Substitutions in a nanobody against a bHLH30-like transcription factor

The target is transcription factor bHLH30-like, from Chenopodioideae: MPKNMELCWKSLGQVRESPISESKKGEIIKTPERFGKKDSSERKNSAALRNHCEAERRRRERINGHFSTLRDFLPCTDKMDKATLLAKVITQVRVLKKQAIEASKGLLVPTDADEVTVEPYNDDDIADDSLAFRVSICCHYRPEVIPDIRQTINDLKLNINKADISTLEGRVKNVLIVTGYKEDIGGDDKIERFSKCIHGALCSVLDKISASEESLATTMFPNKRRKVSCFESSTSTPSL

The starting nanobody, numbered sequentially along its chain: EVQLVESGGGLVQAGGSLRLSCVASGIDILDSILAWYRQPPGNERDWVATIVRTTENPADSVKGRFTVSRDNAKNTLYLQMNSLEPEDTATYYCWDVHRDIWGQGTLVTVSS

The predicted pose of the binder on its target:
């Protein structure tokens, strides 16, 4: 992690401070003036100050470049101060977020978070003697994801009536309508309990895939290990 | 007639272990999806774990401590509970998911 960057985009990343207070002037003194030590210290201090000033100048140039880029994205902002520019950027981001939500209505878009949700599904297409659930699974794409989901649905004695699958940026999202036979025309408690069983089985699919392949990790991205946070905290999901 | 009968509950000290059994009759557990639920005193039933074929799926609250298995020859589902905590005190039930049939339950009490 580059030092200057850790302060900008996260709250940690520690920088080490520094080095050197250790003037090594050791003492191996076979030759007394082997170092014009004072002149050397003054030159080293001056070089260190120069390097620091140059690093700060490069930092400010990067920041000003980012502001210039932001000005190019916005209409008529050439004389705007930085605070007003940022306020306009924030407003524009909110507008774009609303537009993206509207444009995404009815589309299936994977997100960066692993998720499994299961909720009861009712529709006129579903026979009265059938239980139906809408199942949503979002994770990193792997070749075994879809086959393992299908096998798990079969092992639960459910059928897939409908499947919508989408990918974006190496992520896959599956939204399935699954059905099973309902032996009793039972209460909602039974449907909710079965939902938890379905949810657990699908979470195990994601866990199994992660475990069997943690070594695919010839990857350079340390954050890939965080994907094990797939909704095992599903106690907070709507599929209670 | 289909019946599920739980056994193995009792009093145990925190940190202890118990193994619960659920014997099924009238069905073949190989063809059934079975789950463990528990009902703490004064509360609703909570999901504990499900087994689908050979894959166990424990709830997060018991993952690593509880293990589900079955013996198809004895038509029996097991719940091995380790590292028990007082909040594990409950009546434990096995449940046939598709048939919506419950056993009578077996009480587990974990004392401090």

All structures and effects on binding here are computed predictions, not measurements.

Could R53W cost the binder some of its grip on the target? In the binder's CDR2, R53 lies against target D155 and forms a salt bridge with it. Prediction: yes, the grip loosens greatly. The variant finds no reliable docking position, plausibly because a bulky, neutral ring cannot replace the charge pair. The starting design remains the current lead.

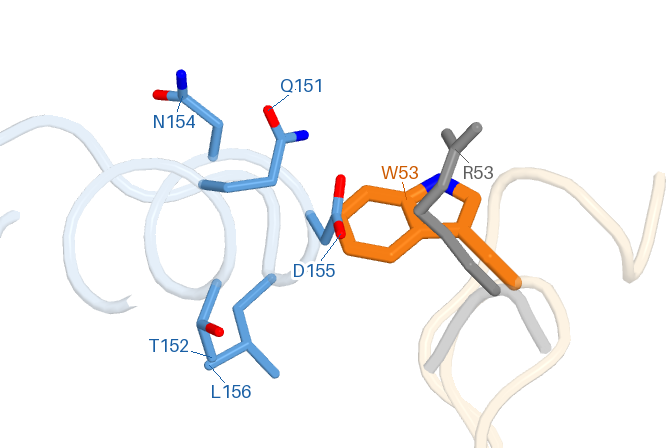
R53W laid onto the earlier pose near target D155 and L156, with the old side chain gray, the new one orange and target residues blue. The close-ups each come from a single predicted structure, whose polar contacts are dashed; the description keeps to bonds found in a majority of the models.

What does T54E do to the strength of the complex? Binder T54, also in CDR2, has no lasting contact with the target. Prediction: it strengthens the complex. The glutamate has no lasting contact either, so the contacts leave the gain unexplained. T54E joins the current lead.

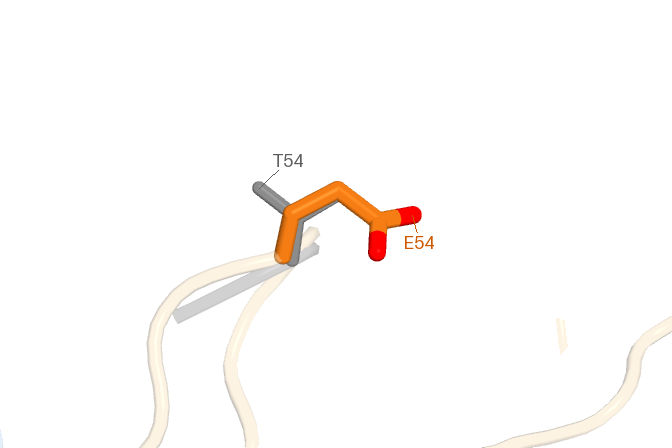
T54E, with no target residue close enough to show.

Does W95D weaken or strengthen the binder's grip? W95, in CDR3, rests against target K190 and R193. Prediction: it weakens the grip severely. No convincing pose emerges. Although aspartate complements these basic residues in charge, their long side chains probably need the broad ring to lie against. W95 stays.

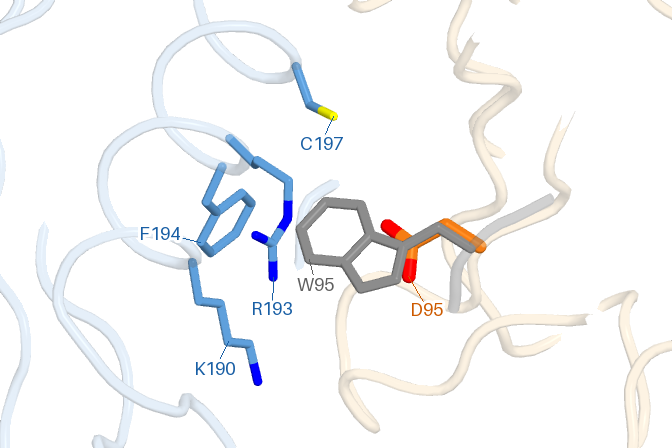
W95D laid onto the earlier pose, beside target K190, R193 and F194.

What follows from D100A for target engagement? D100, in CDR3, touches target K190 and forms a salt bridge with R193. Prediction: probably weaker engagement. Alanine still meets K190 but loses the bridge, a likely cost with nothing here to offset it. The substitution is dropped.

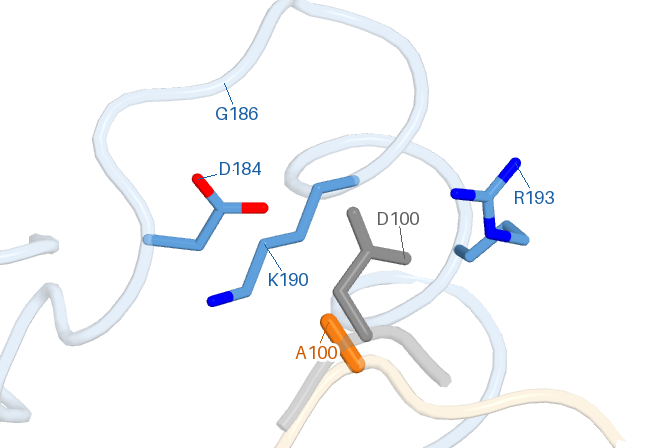
D100A, with target D184, K190 and R193.

Could N57A loosen the binder's hold? N57, in CDR2, sits against target G200 and A201 and hydrogen-bonds to S204. Prediction: no, the hold tightens. Alanine gives up the hydrogen bond and rests on G200. Glycine and alanine make a flat stretch of target helix, which may suit a small partner that lets the loop approach closely. N57A is carried forward.

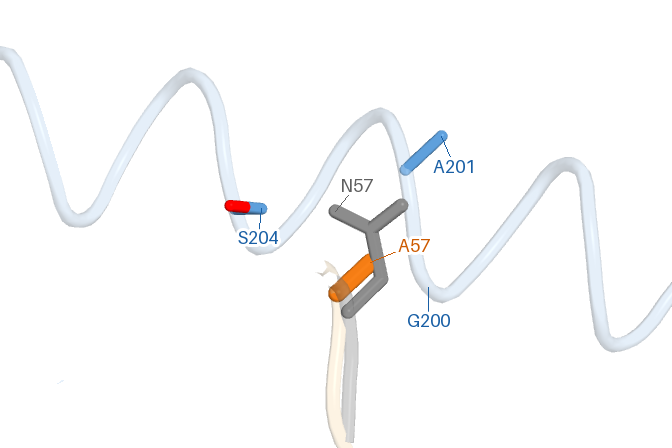
N57A, facing target G200, A201 and S204.

What does I29V/I33V/H98Y do to the strength of the complex? In CDR1, I29 has no regular target contact, while I33 touches target L156 and K157. H98, in CDR3, lies against K157 and F194, hydrogen-bonds to the backbone of L156, and bonds through its own backbone to K190. Prediction: nothing notable. The valines behave like the isoleucines they replace. Tyrosine keeps the histidine's partners, adds a bond to the K157 backbone and reaches D184 and I185, while binder W47 gains target C197. These additions bring no net benefit, and the current lead stands.

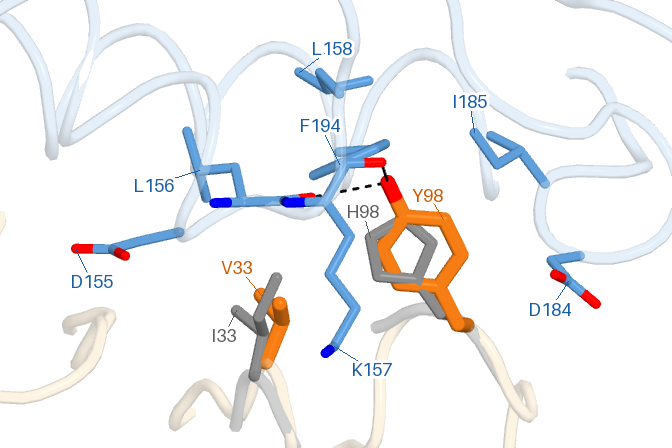
H98Y and I33V, with target L156, K157, D184, I185 and F194.

Does I33V/T50L/D100S weaken or strengthen the grip? Binder I33 touches target L156 and K157, T50 in CDR2 touches C197, and D100 meets K190 and pairs with R193. Prediction: it strengthens the grip. V33 and L50 keep the same partners, while S100 only grazes K190 and R193. Leucine may cover the nonpolar cysteine better than threonine, but no single substitution can be credited. Evidently the salt bridge at binder position 100 can be spared in this combination. All three enter the current lead.

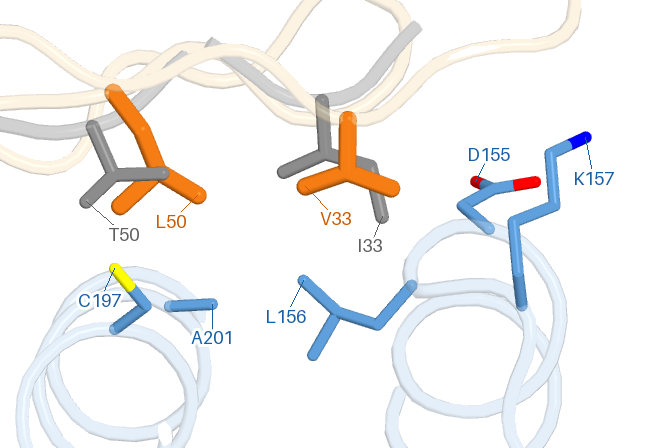
I33V and T50L, near target L156, K157 and C197.

How does R53N/T55Q/W95Y affect target engagement? Binder R53 pairs with target D155, T55 in CDR2 brushes S204 and K208, and W95 lies on K190 and R193. Prediction: probably much weaker engagement. The binder shifts position. N53 touches Q151 and bonds through its backbone to D155, Q55 hydrogen-bonds to S204, and Y95 bonds to R193 but leaves K190. The new bonds apparently cannot replace the salt bridge and the larger ring, though the blame cannot be divided. None is kept.

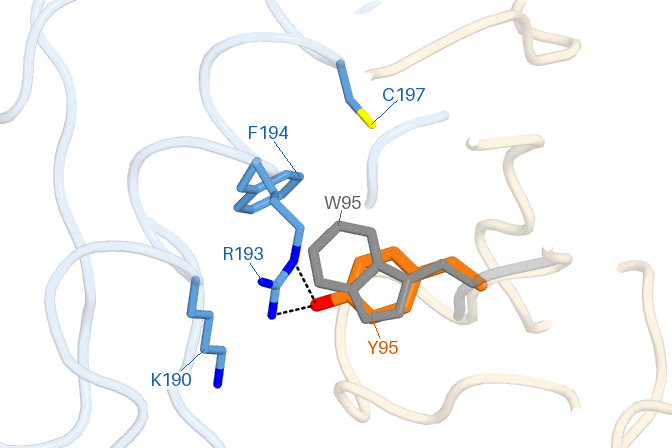
W95Y, beside target K190, R193 and F194.

Could H98Y alone cost the current lead some grip? Binder H98 still lies against target K157 and F194, with hydrogen bonds to the L156 backbone and to K190. Prediction: yes, the grip loosens. Tyrosine preserves these contacts, bonds to the K157 backbone and reaches G180 and Y181, so the contacts do not explain the loss. As in the earlier combination, its extra reach brings no advantage, and histidine stays.

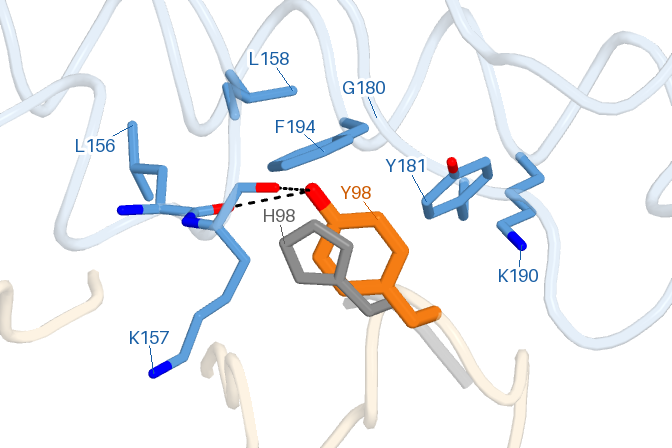
H98Y, among target L156, K157, G180, Y181 and F194.

What does A57H do to the strength of the complex? Binder A57 now only skims target G200, A201 and S204. Prediction: it weakens the complex. Histidine presses on A201 and S204 and hydrogen-bonds to the latter. However, binder E56 loses its backbone bond to S204, and binder D60 comes near the like-charged target D207. The ring probably displaces the loop, consistent with the earlier preference for a small residue. Alanine is retained.

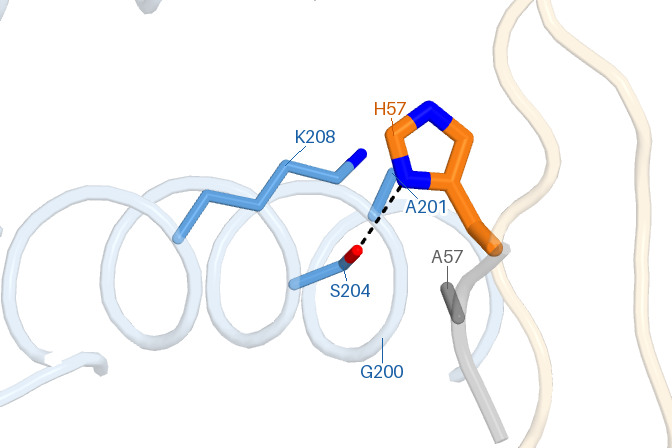
A57H, facing target G200, A201 and S204.

Does R53D weaken or strengthen the hold on the target? Binder R53 still forms its salt bridge with target D155. Prediction: it weakens the hold drastically. The variant has no dependable pose. Setting one acid opposite another likely turns attraction into repulsion, and, as with tryptophan and asparagine, the positive charge is gone. Arginine stays.

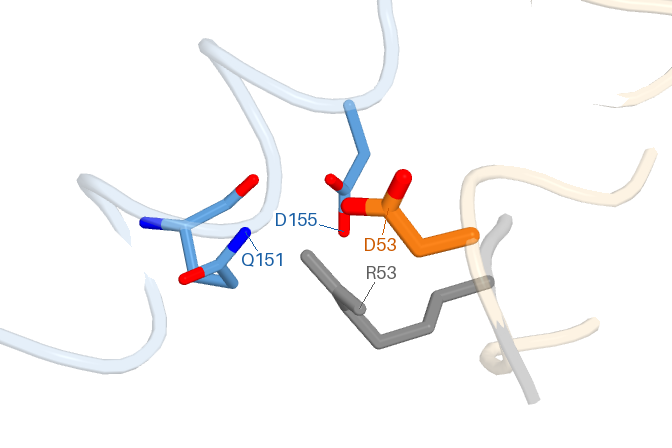
R53D laid onto the earlier pose, near target Q151 and D155.

What is the consequence of A35L/E56D/A57T for engagement? A35, in CDR1, lightly touches target C197. In CDR2, the E56 backbone bonds to S204, and A57 skims G200, A201 and S204. Prediction: probably far weaker engagement. L35 settles against C197, and T57 meets G200 and bonds to S204, but D56 loses the backbone bond. Binder framework residue Y37 loses its bond to the R193 backbone, and W102 loses contact with R193. Added bulk may push the surfaces apart, though no one substitution is isolated. The set is discarded.

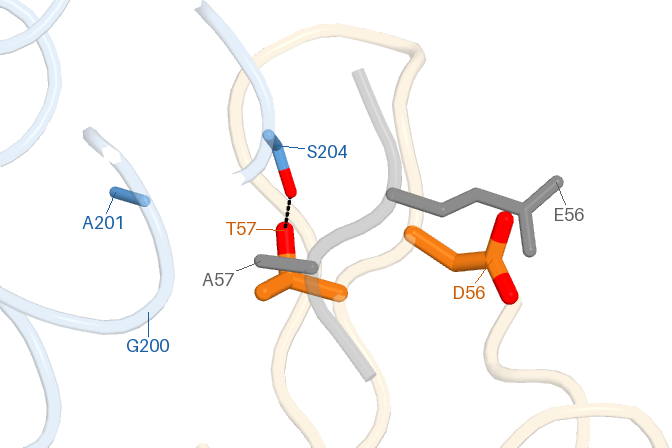
A57T and E56D, with target G200, A201 and S204.

Could P58Y cost the binder some of its grip? P58, in CDR2, makes only glancing contact with target S204. Prediction: no, the grip stays about as before. Tyrosine finds no steady partner. Binder L50 moves from C197 to L156, T55 bonds to D155, and R53 approaches the like-charged K157. These gains and losses may cancel, and proline remains.

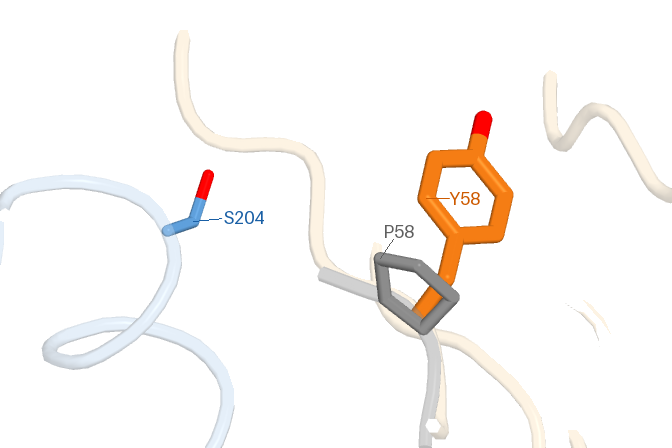
P58Y, near target S204.

What does S32N do to the strength of the complex? S32, in CDR1, just brushes target K157. Prediction: nothing notable. Asparagine does the same, suggesting that this peripheral position accepts either small polar residue. The current lead is unchanged.

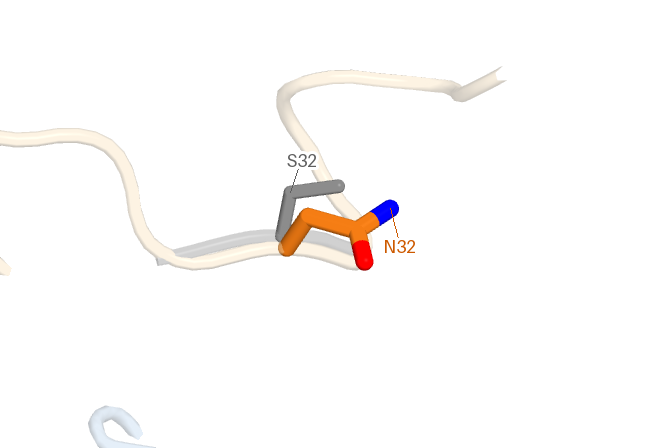
S32N, with no target residue near enough to be drawn.

Does V33L/V52L/V97Q weaken or strengthen the grip? Binder V33 touches target L156 and K157, V52 in CDR2 fits against T152, D155 and L156, and V97 in CDR3 rests on F194. Prediction: it weakens the grip greatly. No trustworthy pose is found. The leucines could crowd L156, or the long, polar glutamine could suit F194 poorly, but this trial cannot separate them. All three valines stay.

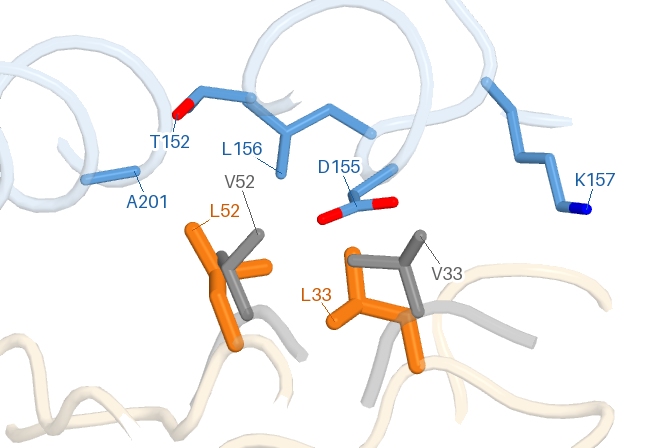
V52L and V33L, around target T152, D155, L156 and K157.

What follows from L50T/V97A/R99S for target engagement? Binder L50 covers target C197, V97 rests on F194, and R99 in CDR3 grazes E183. Prediction: probably much weaker engagement. T50 and A97 keep their partners and S99 brushes D184, but the pose moves. Binder W95 gains C197, while H98 loses both F194 and its backbone bond to K190. Shrinking several side chains together may leave the nonpolar patch underfilled. None is adopted.

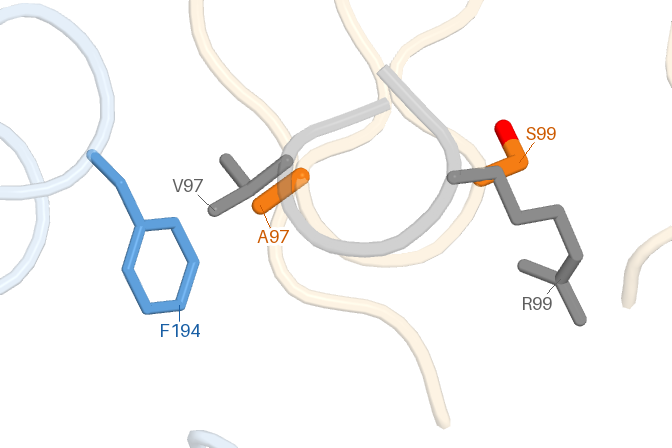
V97A and R99S, with the old binder laid onto the new pose and target F194 shown.

Could V97T loosen the binder's grip? Binder V97 lies against the ring of target F194. Prediction: no, the grip is essentially unchanged. Threonine keeps that contact, probably because it shares valine's size and branched shape. Valine is retained.

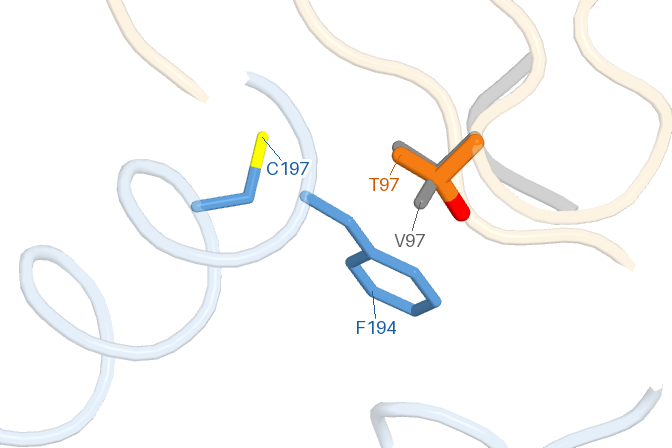
V97T, beside target F194 and C197.

The best design carries I33V/T50L/T54E/N57A/D100S. Its predicted binding is far better than that of the start, with moderate confidence in the modelled interface.

Its sequence is: EVQLVESGGGLVQAGGSLRLSCVASGIDILDSVLAWYRQPPGNERDWVALIVRETEAPADSVKGRFTVSRDNAKNTLYLQMNSLEPEDTATYYCWDVHRSIWGQGTLVTVSS

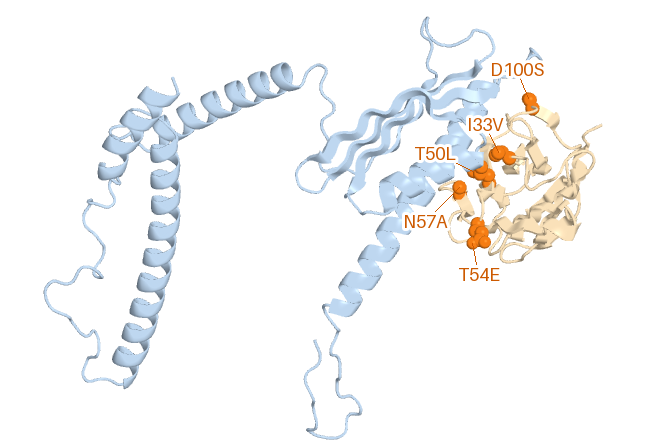
The final complex, with the target pale blue, the binder pale orange and side chains that differ from the start as orange spheres.

The predictions favor a binder with arginine at position 53 to pair with target D155, and tryptophan at 95 to lie across K190 and R193. They favor compact nonpolar residues at 33 and 52 against L156, a valine-sized residue at 97 against F194, and histidine at 98 between K157 and F194. Leucine at 50 covers C197, though its benefit appears only in combination. Position 57 does best with alanine opposite G200 and A201, and glutamate at 54 helps without an evident contact.

The binder's framework also contributes in the model, although it is never varied: Y37 and W102 meet target R193, W47 covers K196, C197 and G200, and D46 and K63 pair with K196 and D207. The predictions argue against removing the positive charge at binder position 53, shrinking the ring at 95, enlarging 57, or resizing several closely fitted residues at once. On this target, they reward a close fit more consistently than an added hydrogen bond.